A minibinder against YceD

The target was YceD, the large ribosomal RNA subunit accumulation protein. Its site combined a hydrophobic patch, formed by helices and a neighboring loop, with a largely acidic rim.

Target sequence: MSSRRFPASLSPNKFVDQGKEIDATLEIDYFERFRQLLNSSKGEIHCKINGERVKDTRTTSLHVALTGEVELVCQGCTEPFMFKLDRQAVLRPVYSEEQMNNAPDDVEPVLVGEDGLDIKSAVEDELILTLPLIPLFGECKELETYQSGELPEETIEQAEKDNPFNALKDLKFD

Starting binder, 65 residues: QRYIDDPRIEQAYLIAARLRKGRVAPRRIYAKNREEAIEKAVRIYREAIGGDEELTEEFRRILRQ

Backbone model:
């Protein structure tokens, strides 16, 4: 088993211009914030990163693919279980708050600092976002879904439609 | 005031920040204690979802577990 070094930061333009790719298998303990949400260090993370330049711009995109299994604790029965994760994200390096606020909806803007883009922290954020706030497994997951119950939508809408003053409201204001 | 380095609260904050329009990067939460940090994350979440009271209370309840 071999793994390549994973850089903590990178220059997006150099990464893309040099045709670099990341294809790494990382132990859980490498991601300290992520690890604290897990039951153990059991498992591993496979991380693939490819880059491309956005057409007709000097902007790049980093395509991040994360797969793996991690150990969580079911909050219903308190038993550990292996949670499979599979996340795709498109990171958009940005160099100002204006660019951050103007990024398209289908990418995640990441501010580039003086030492480059902090790719380790960005990937760790994506890993943290894959985890459910309330981990549930098997029967516990099915039971919560069933007990969530919902009010009939038609009952609420029908009560509102029976209000006669909504029609007269338009006539009265003029 | 200090930043709150609690992984559950950080997770909740990341969720709330990602839902907020404008896609602003998550900010660190500075608070006196865990309860105050939770309320700050909840406030950001409430703003991100347009003030829906039922969803906001559910989010708060989850974080307090």

All structures and binding effects described here were computed, not measured in a laboratory.

The binder's helix 1 laid Q11, L14 and I15 across target L37, I128, L129 and L133, while its helix 3 added F59 and I62. Each candidate carried binder mutations made on the running best, initially the starting design.

The first candidate, R23D, reversed the charge of a loop arginine that grazed target M100 and N101. In predicted binding, it was a large step backward. No reliable pose emerged, perhaps because the acidic rim repelled the aspartate.

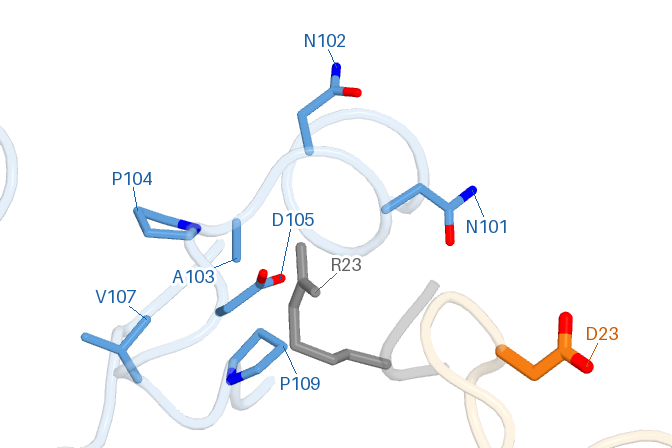
R23D on the earlier pose near target N101 and D105, with the old side chain gray, the new one orange and target residues blue. Here and below, any dashes link polar atoms that lie close in one sampled model; only those that persist from model to model count as bonds in the text.

Next came Q11Y, A25T and F59H. Q11 had touched target L37, I128 and L133 and hydrogen-bonded to the L131 backbone; F59 lay against target L133, and A25 had no steady partner. Modelled engagement waned sharply, leaving no dependable placement. Disturbing two neighbors of target L133 may have been responsible.

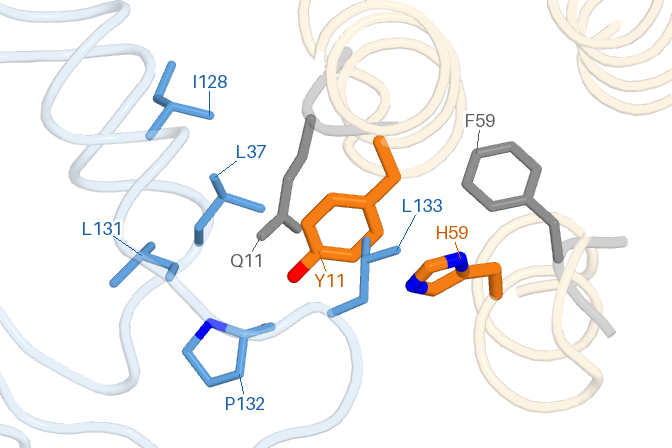
Q11Y and F59H on the earlier pose, around target L131 and L133.

A12G, I15L and K21R followed. A12 had brushed target L133, I15 had rested on it, and loop residue K21 had no lasting contact. This binder was predicted to stick better and became the running best. G12 made no steady contact, but L15 spanned target L129 and L133, and R21 reached target D105. Either leucine's different branching or arginine's reach could have helped.

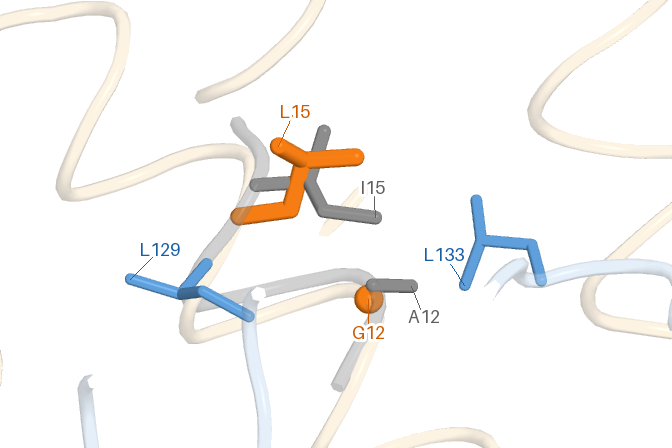
I15L and A12G beside target L129 and L133.

D5Y, Q11R and G12A changed two positions without steady contacts and the glutamine bonded to target L131. The computed interaction was greatly weakened, with no trustworthy pose. A charge at position 11 may have suited the hydrophobic patch poorly.

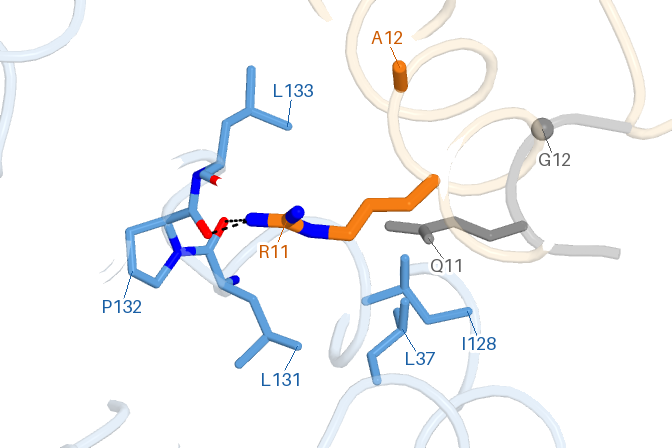
Q11R and G12A near target L37, L131 and L133.

R8K alone replaced a helix 1 arginine hydrogen-bonded to the target's L133 backbone. Versus the running best, it was predicted to bind about equally well, and was not kept. Lysine made the same bond, apparently an adequate substitute.

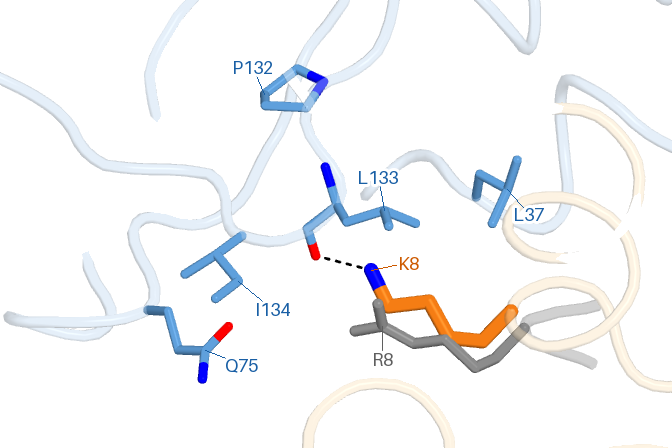
R8K beside target L133 and I134.

P7K, L15I and R21E altered the proline against target Q36 and L37, the leucine on target L129 and L133, and the arginine at target D105. The predicted interface was far worse, with no settled pose. Placing glutamate beside aspartate was one plausible cause.

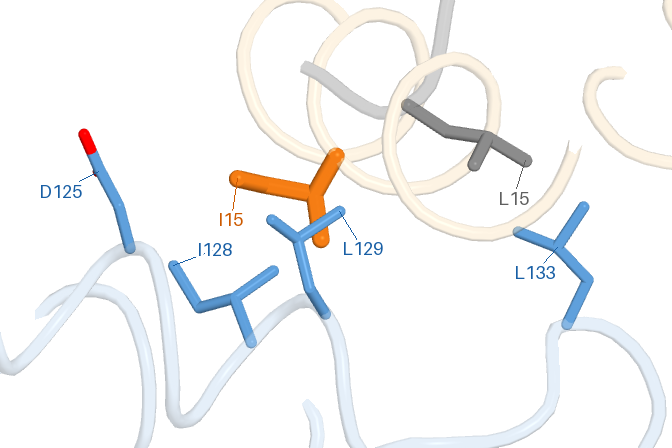
L15I on the earlier pose, near target L129 and L133.

R21E was then combined with F59Y and I62L, replacing residues that touched target D105, L133 and I134, respectively. For modelled binding this was a major setback, and the binder could not be placed reliably. Charge repulsion was again a suspect, though inseparable from the helix 3 changes.

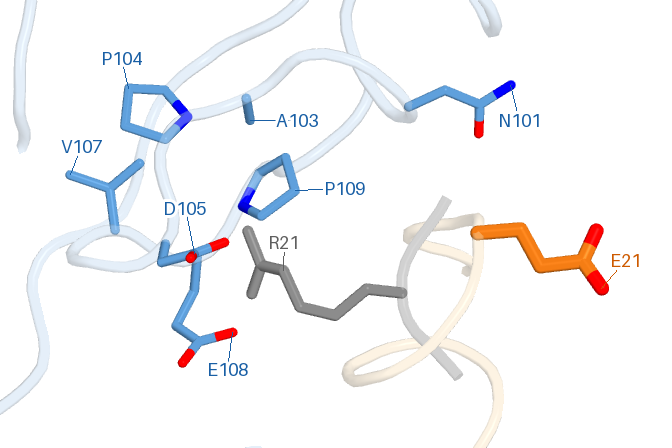
R21E on the earlier pose, facing target D105 and E108.

P7K, E10S and R21K changed the proline on target Q36 and L37, a glutamate salt-bridged to target R33, and the arginine against target D105. Predicted engagement fell steeply, without a credible pose. Position 21 stayed positive, so charge reversal there could not explain this loss.

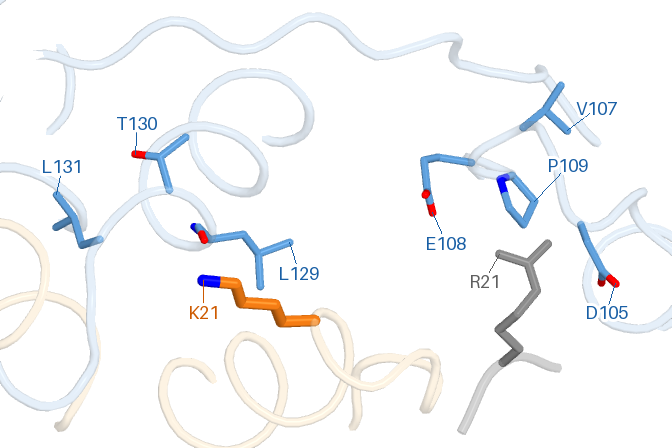
R21K on the earlier pose, near target D105 and E108.

The next candidate carried L15T, R18G and R23M. L15 had covered target L129 and L133, and R23 had skimmed target N101. R18, in helix 1, had lain on target L129 and formed salt bridges with target E108 and E126. The binder was expected to stick far less well, and its position was uncertain. Glycine and threonine probably gave up both charge pairing and hydrophobic cover.

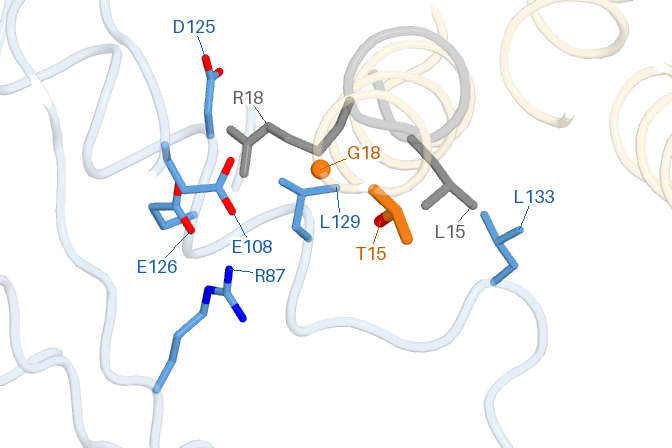
R18G and L15T on the earlier pose, by target E108, E126 and L129.

L14Y, R18Y and Q65Y replaced the leucine on target D125, I128 and L129, the arginine bridging target E108 and E126, and the terminal glutamine hydrogen-bonded to target Q75. The modelled interaction was severely weakened, with no convincing pose. Two bulky rings may have crowded the contact face of helix 1.

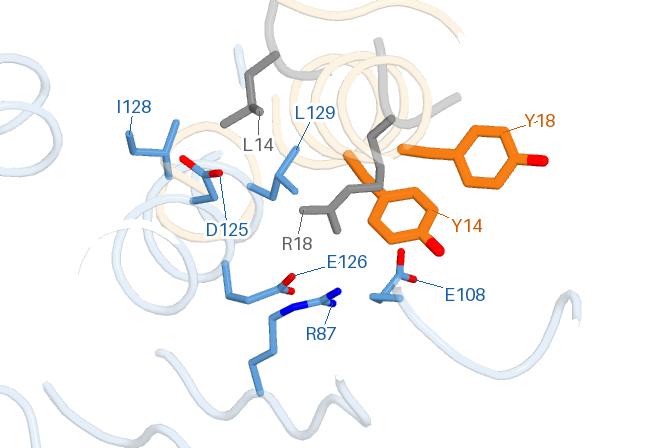
R18Y and L14Y on the earlier pose, over target E126, I128 and L129.

P7K, Q11S and L15I ran along helix 1, where the old residues had met target Q36, the L131 backbone and the hydrophobic patch. Versus the running best, predicted binding was far worse, and no clear pose formed. Serine may have been too short to reach the backbone, although every candidate containing P7K had fared badly.

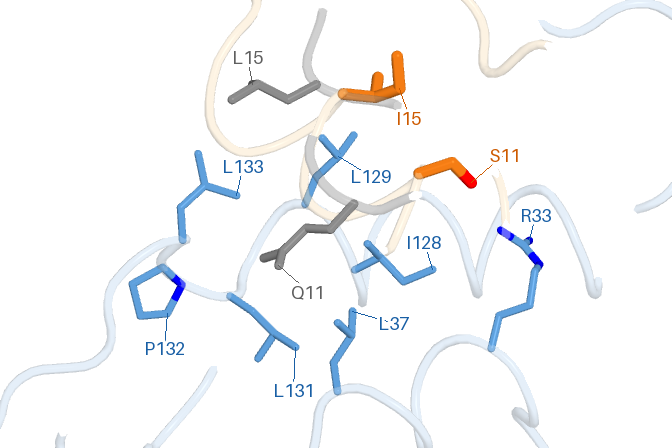
Q11S and L15I on the earlier pose, near target L129, L131 and L133.

E10N, V24E and G51Y changed the salt-bridge partner of target R33, a loop valine on target M100, and a loop glycine without steady contact. The computed interface was better, making this the running best. N10 and Y51 had no stable partners, and E24 only grazed target M100 and L111. Elsewhere, binder R23 gained a salt bridge to target E97, and binder R27 settled against target D125. The benefit may therefore have been indirect, and the bridge to target R33 appeared dispensable.

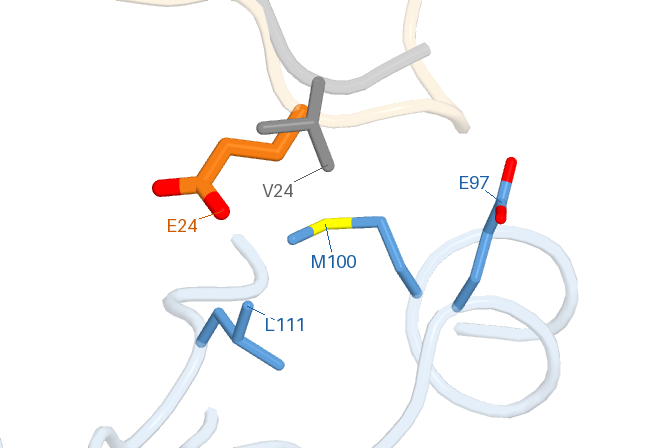
V24E near target E97, M100 and L111.

R8K was tried again on this background, where R8 only brushed target L37, Q75, L133 and I134. In predicted binding it was an improvement, and it was carried forward. K8 hydrogen-bonded to the target's L133 backbone. Lysine probably helped here because it restored a missing bond, whereas earlier it had merely replaced one.

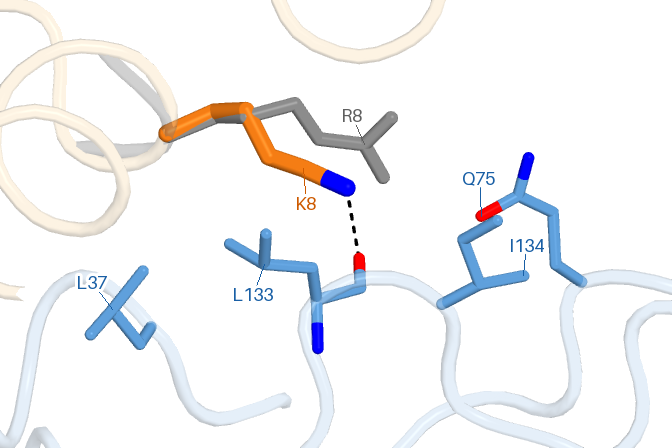
R8K among target L37, Q75, L133 and I134.

Q11Y, L19M and E24D altered the glutamine bonded to target L131, a helix 1 leucine without steady contact, and the glutamate by then resting on target M100 and L111. Modelled engagement dropped greatly. Y11 kept glutamine's contacts and M19 reached target L171, but D24 disengaged and the pose shifted. Binder K8 lost its backbone bond to target L133, and binder R21 lost those to target P104 and V107. The cost seemed to lie in the overall fit.

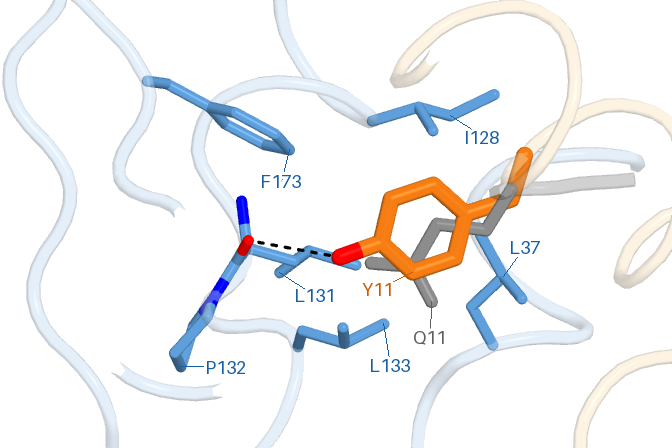
Q11Y beside target L37, I128, L131 and L133.

L14N, F59L and Q65D replaced the leucine on target D125, I128 and L129, the ring on target L133, and the glutamine bonded to target Q75. This binder was predicted to stick far worse and lacked a reliable pose. Polar asparagine was probably a poor match for the hydrophobic patch.

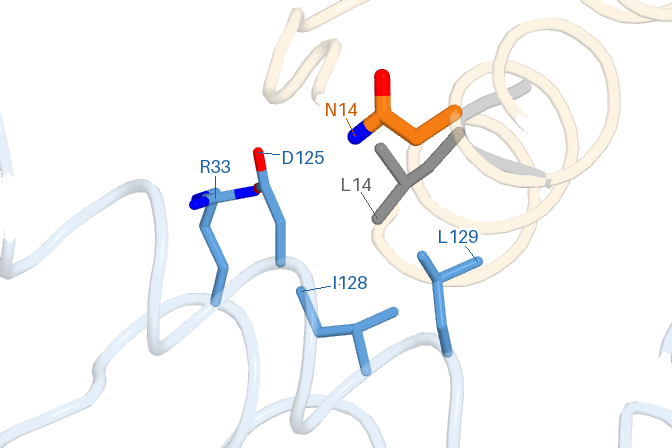
L14N on the earlier pose, against target D125, I128 and L129.

K8R, Q11N and R18M changed the residues bonded to the target backbone at L133 and L131, and the arginine pairing with target E108 and E126. The computed interaction was much weakened, with no assured placement. Methionine could not form salt bridges, and asparagine may have fallen short of the backbone.

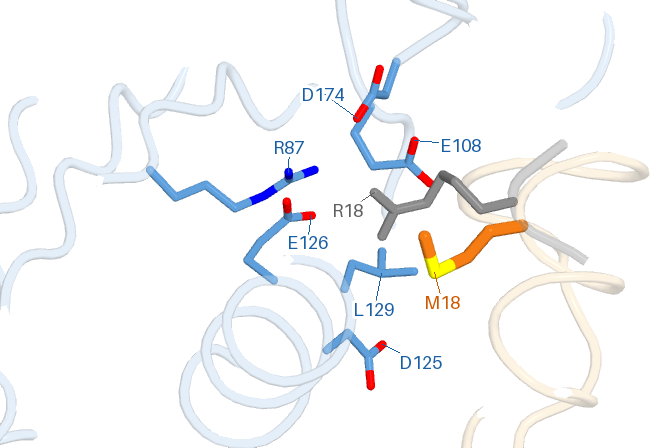
R18M on the earlier pose, near target E108, E126 and L129.

K8R, Q11E and I62L altered the same two backbone partners and the isoleucine on target I134. Versus the running best, expected binding was far poorer, and the pose was unresolved. Glutamate lacks glutamine's hydrogen-bond donor, which may have mattered beside target L131.

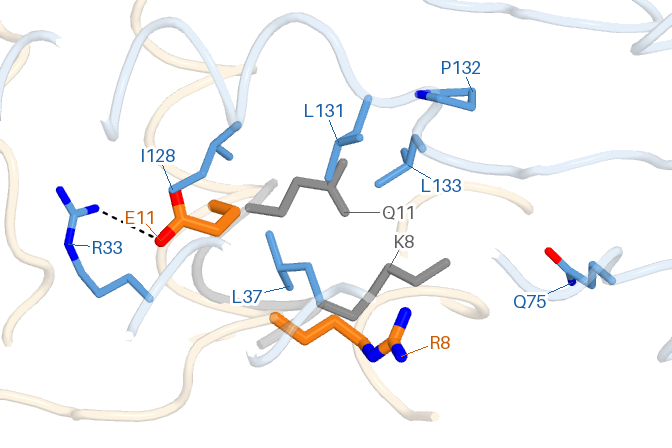
Q11E and K8R near target L131, L133 and I134.

L55M changed a helix 3 residue with no steady target contact. The predicted interface was about equal to that of the running best, which stayed in place. M55 also found no partner, while target L133 gained packing from binder K8 and lost it from binder L15, possibly an even trade.

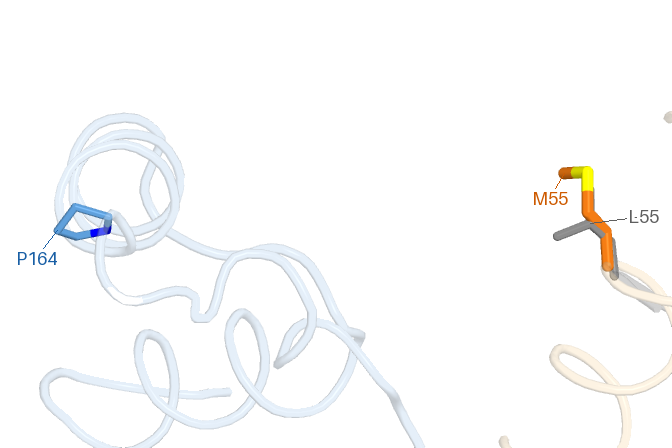
L55M with target P164.

The overall best design carried R8K, E10N, A12G, I15L, K21R, V24E and G51Y. It was predicted to bind far better than the start, with a confidently modelled interface.

Final sequence: QRYIDDPKINQGYLLAARLRRGREAPRRIYAKNREEAIEKAVRIYREAIGYDEELTEEFRRILRQ

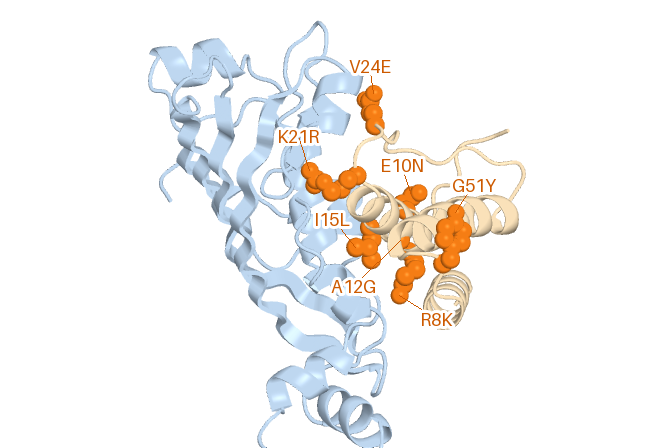
The final complex, with the target pale blue, the binder pale orange and side chains that differ from the start as orange spheres.

The predictions favored a helix presenting leucines at 14 and 15 to the target's hydrophobic patch, flanked by binder P7, F59 and I62. They also favored side chains able to hydrogen-bond to the target's loop backbone, with lysine at 8 and glutamine at 11. At the acidic rim they favored arginines: in the final model, binder R18 paired with target E108 and E126, binder R21 with target D105 and E108, and binder R27 with target D125.

The clearest thing to avoid was aspartate at binder position 23, although the best design carried glutamate next door at 24. The predictions also disfavored replacing P7, Q11 or R18, putting glutamate at 21, or making 14, 15 or 59 more polar. Those warnings were less certain, because each came from candidates carrying several mutations at once.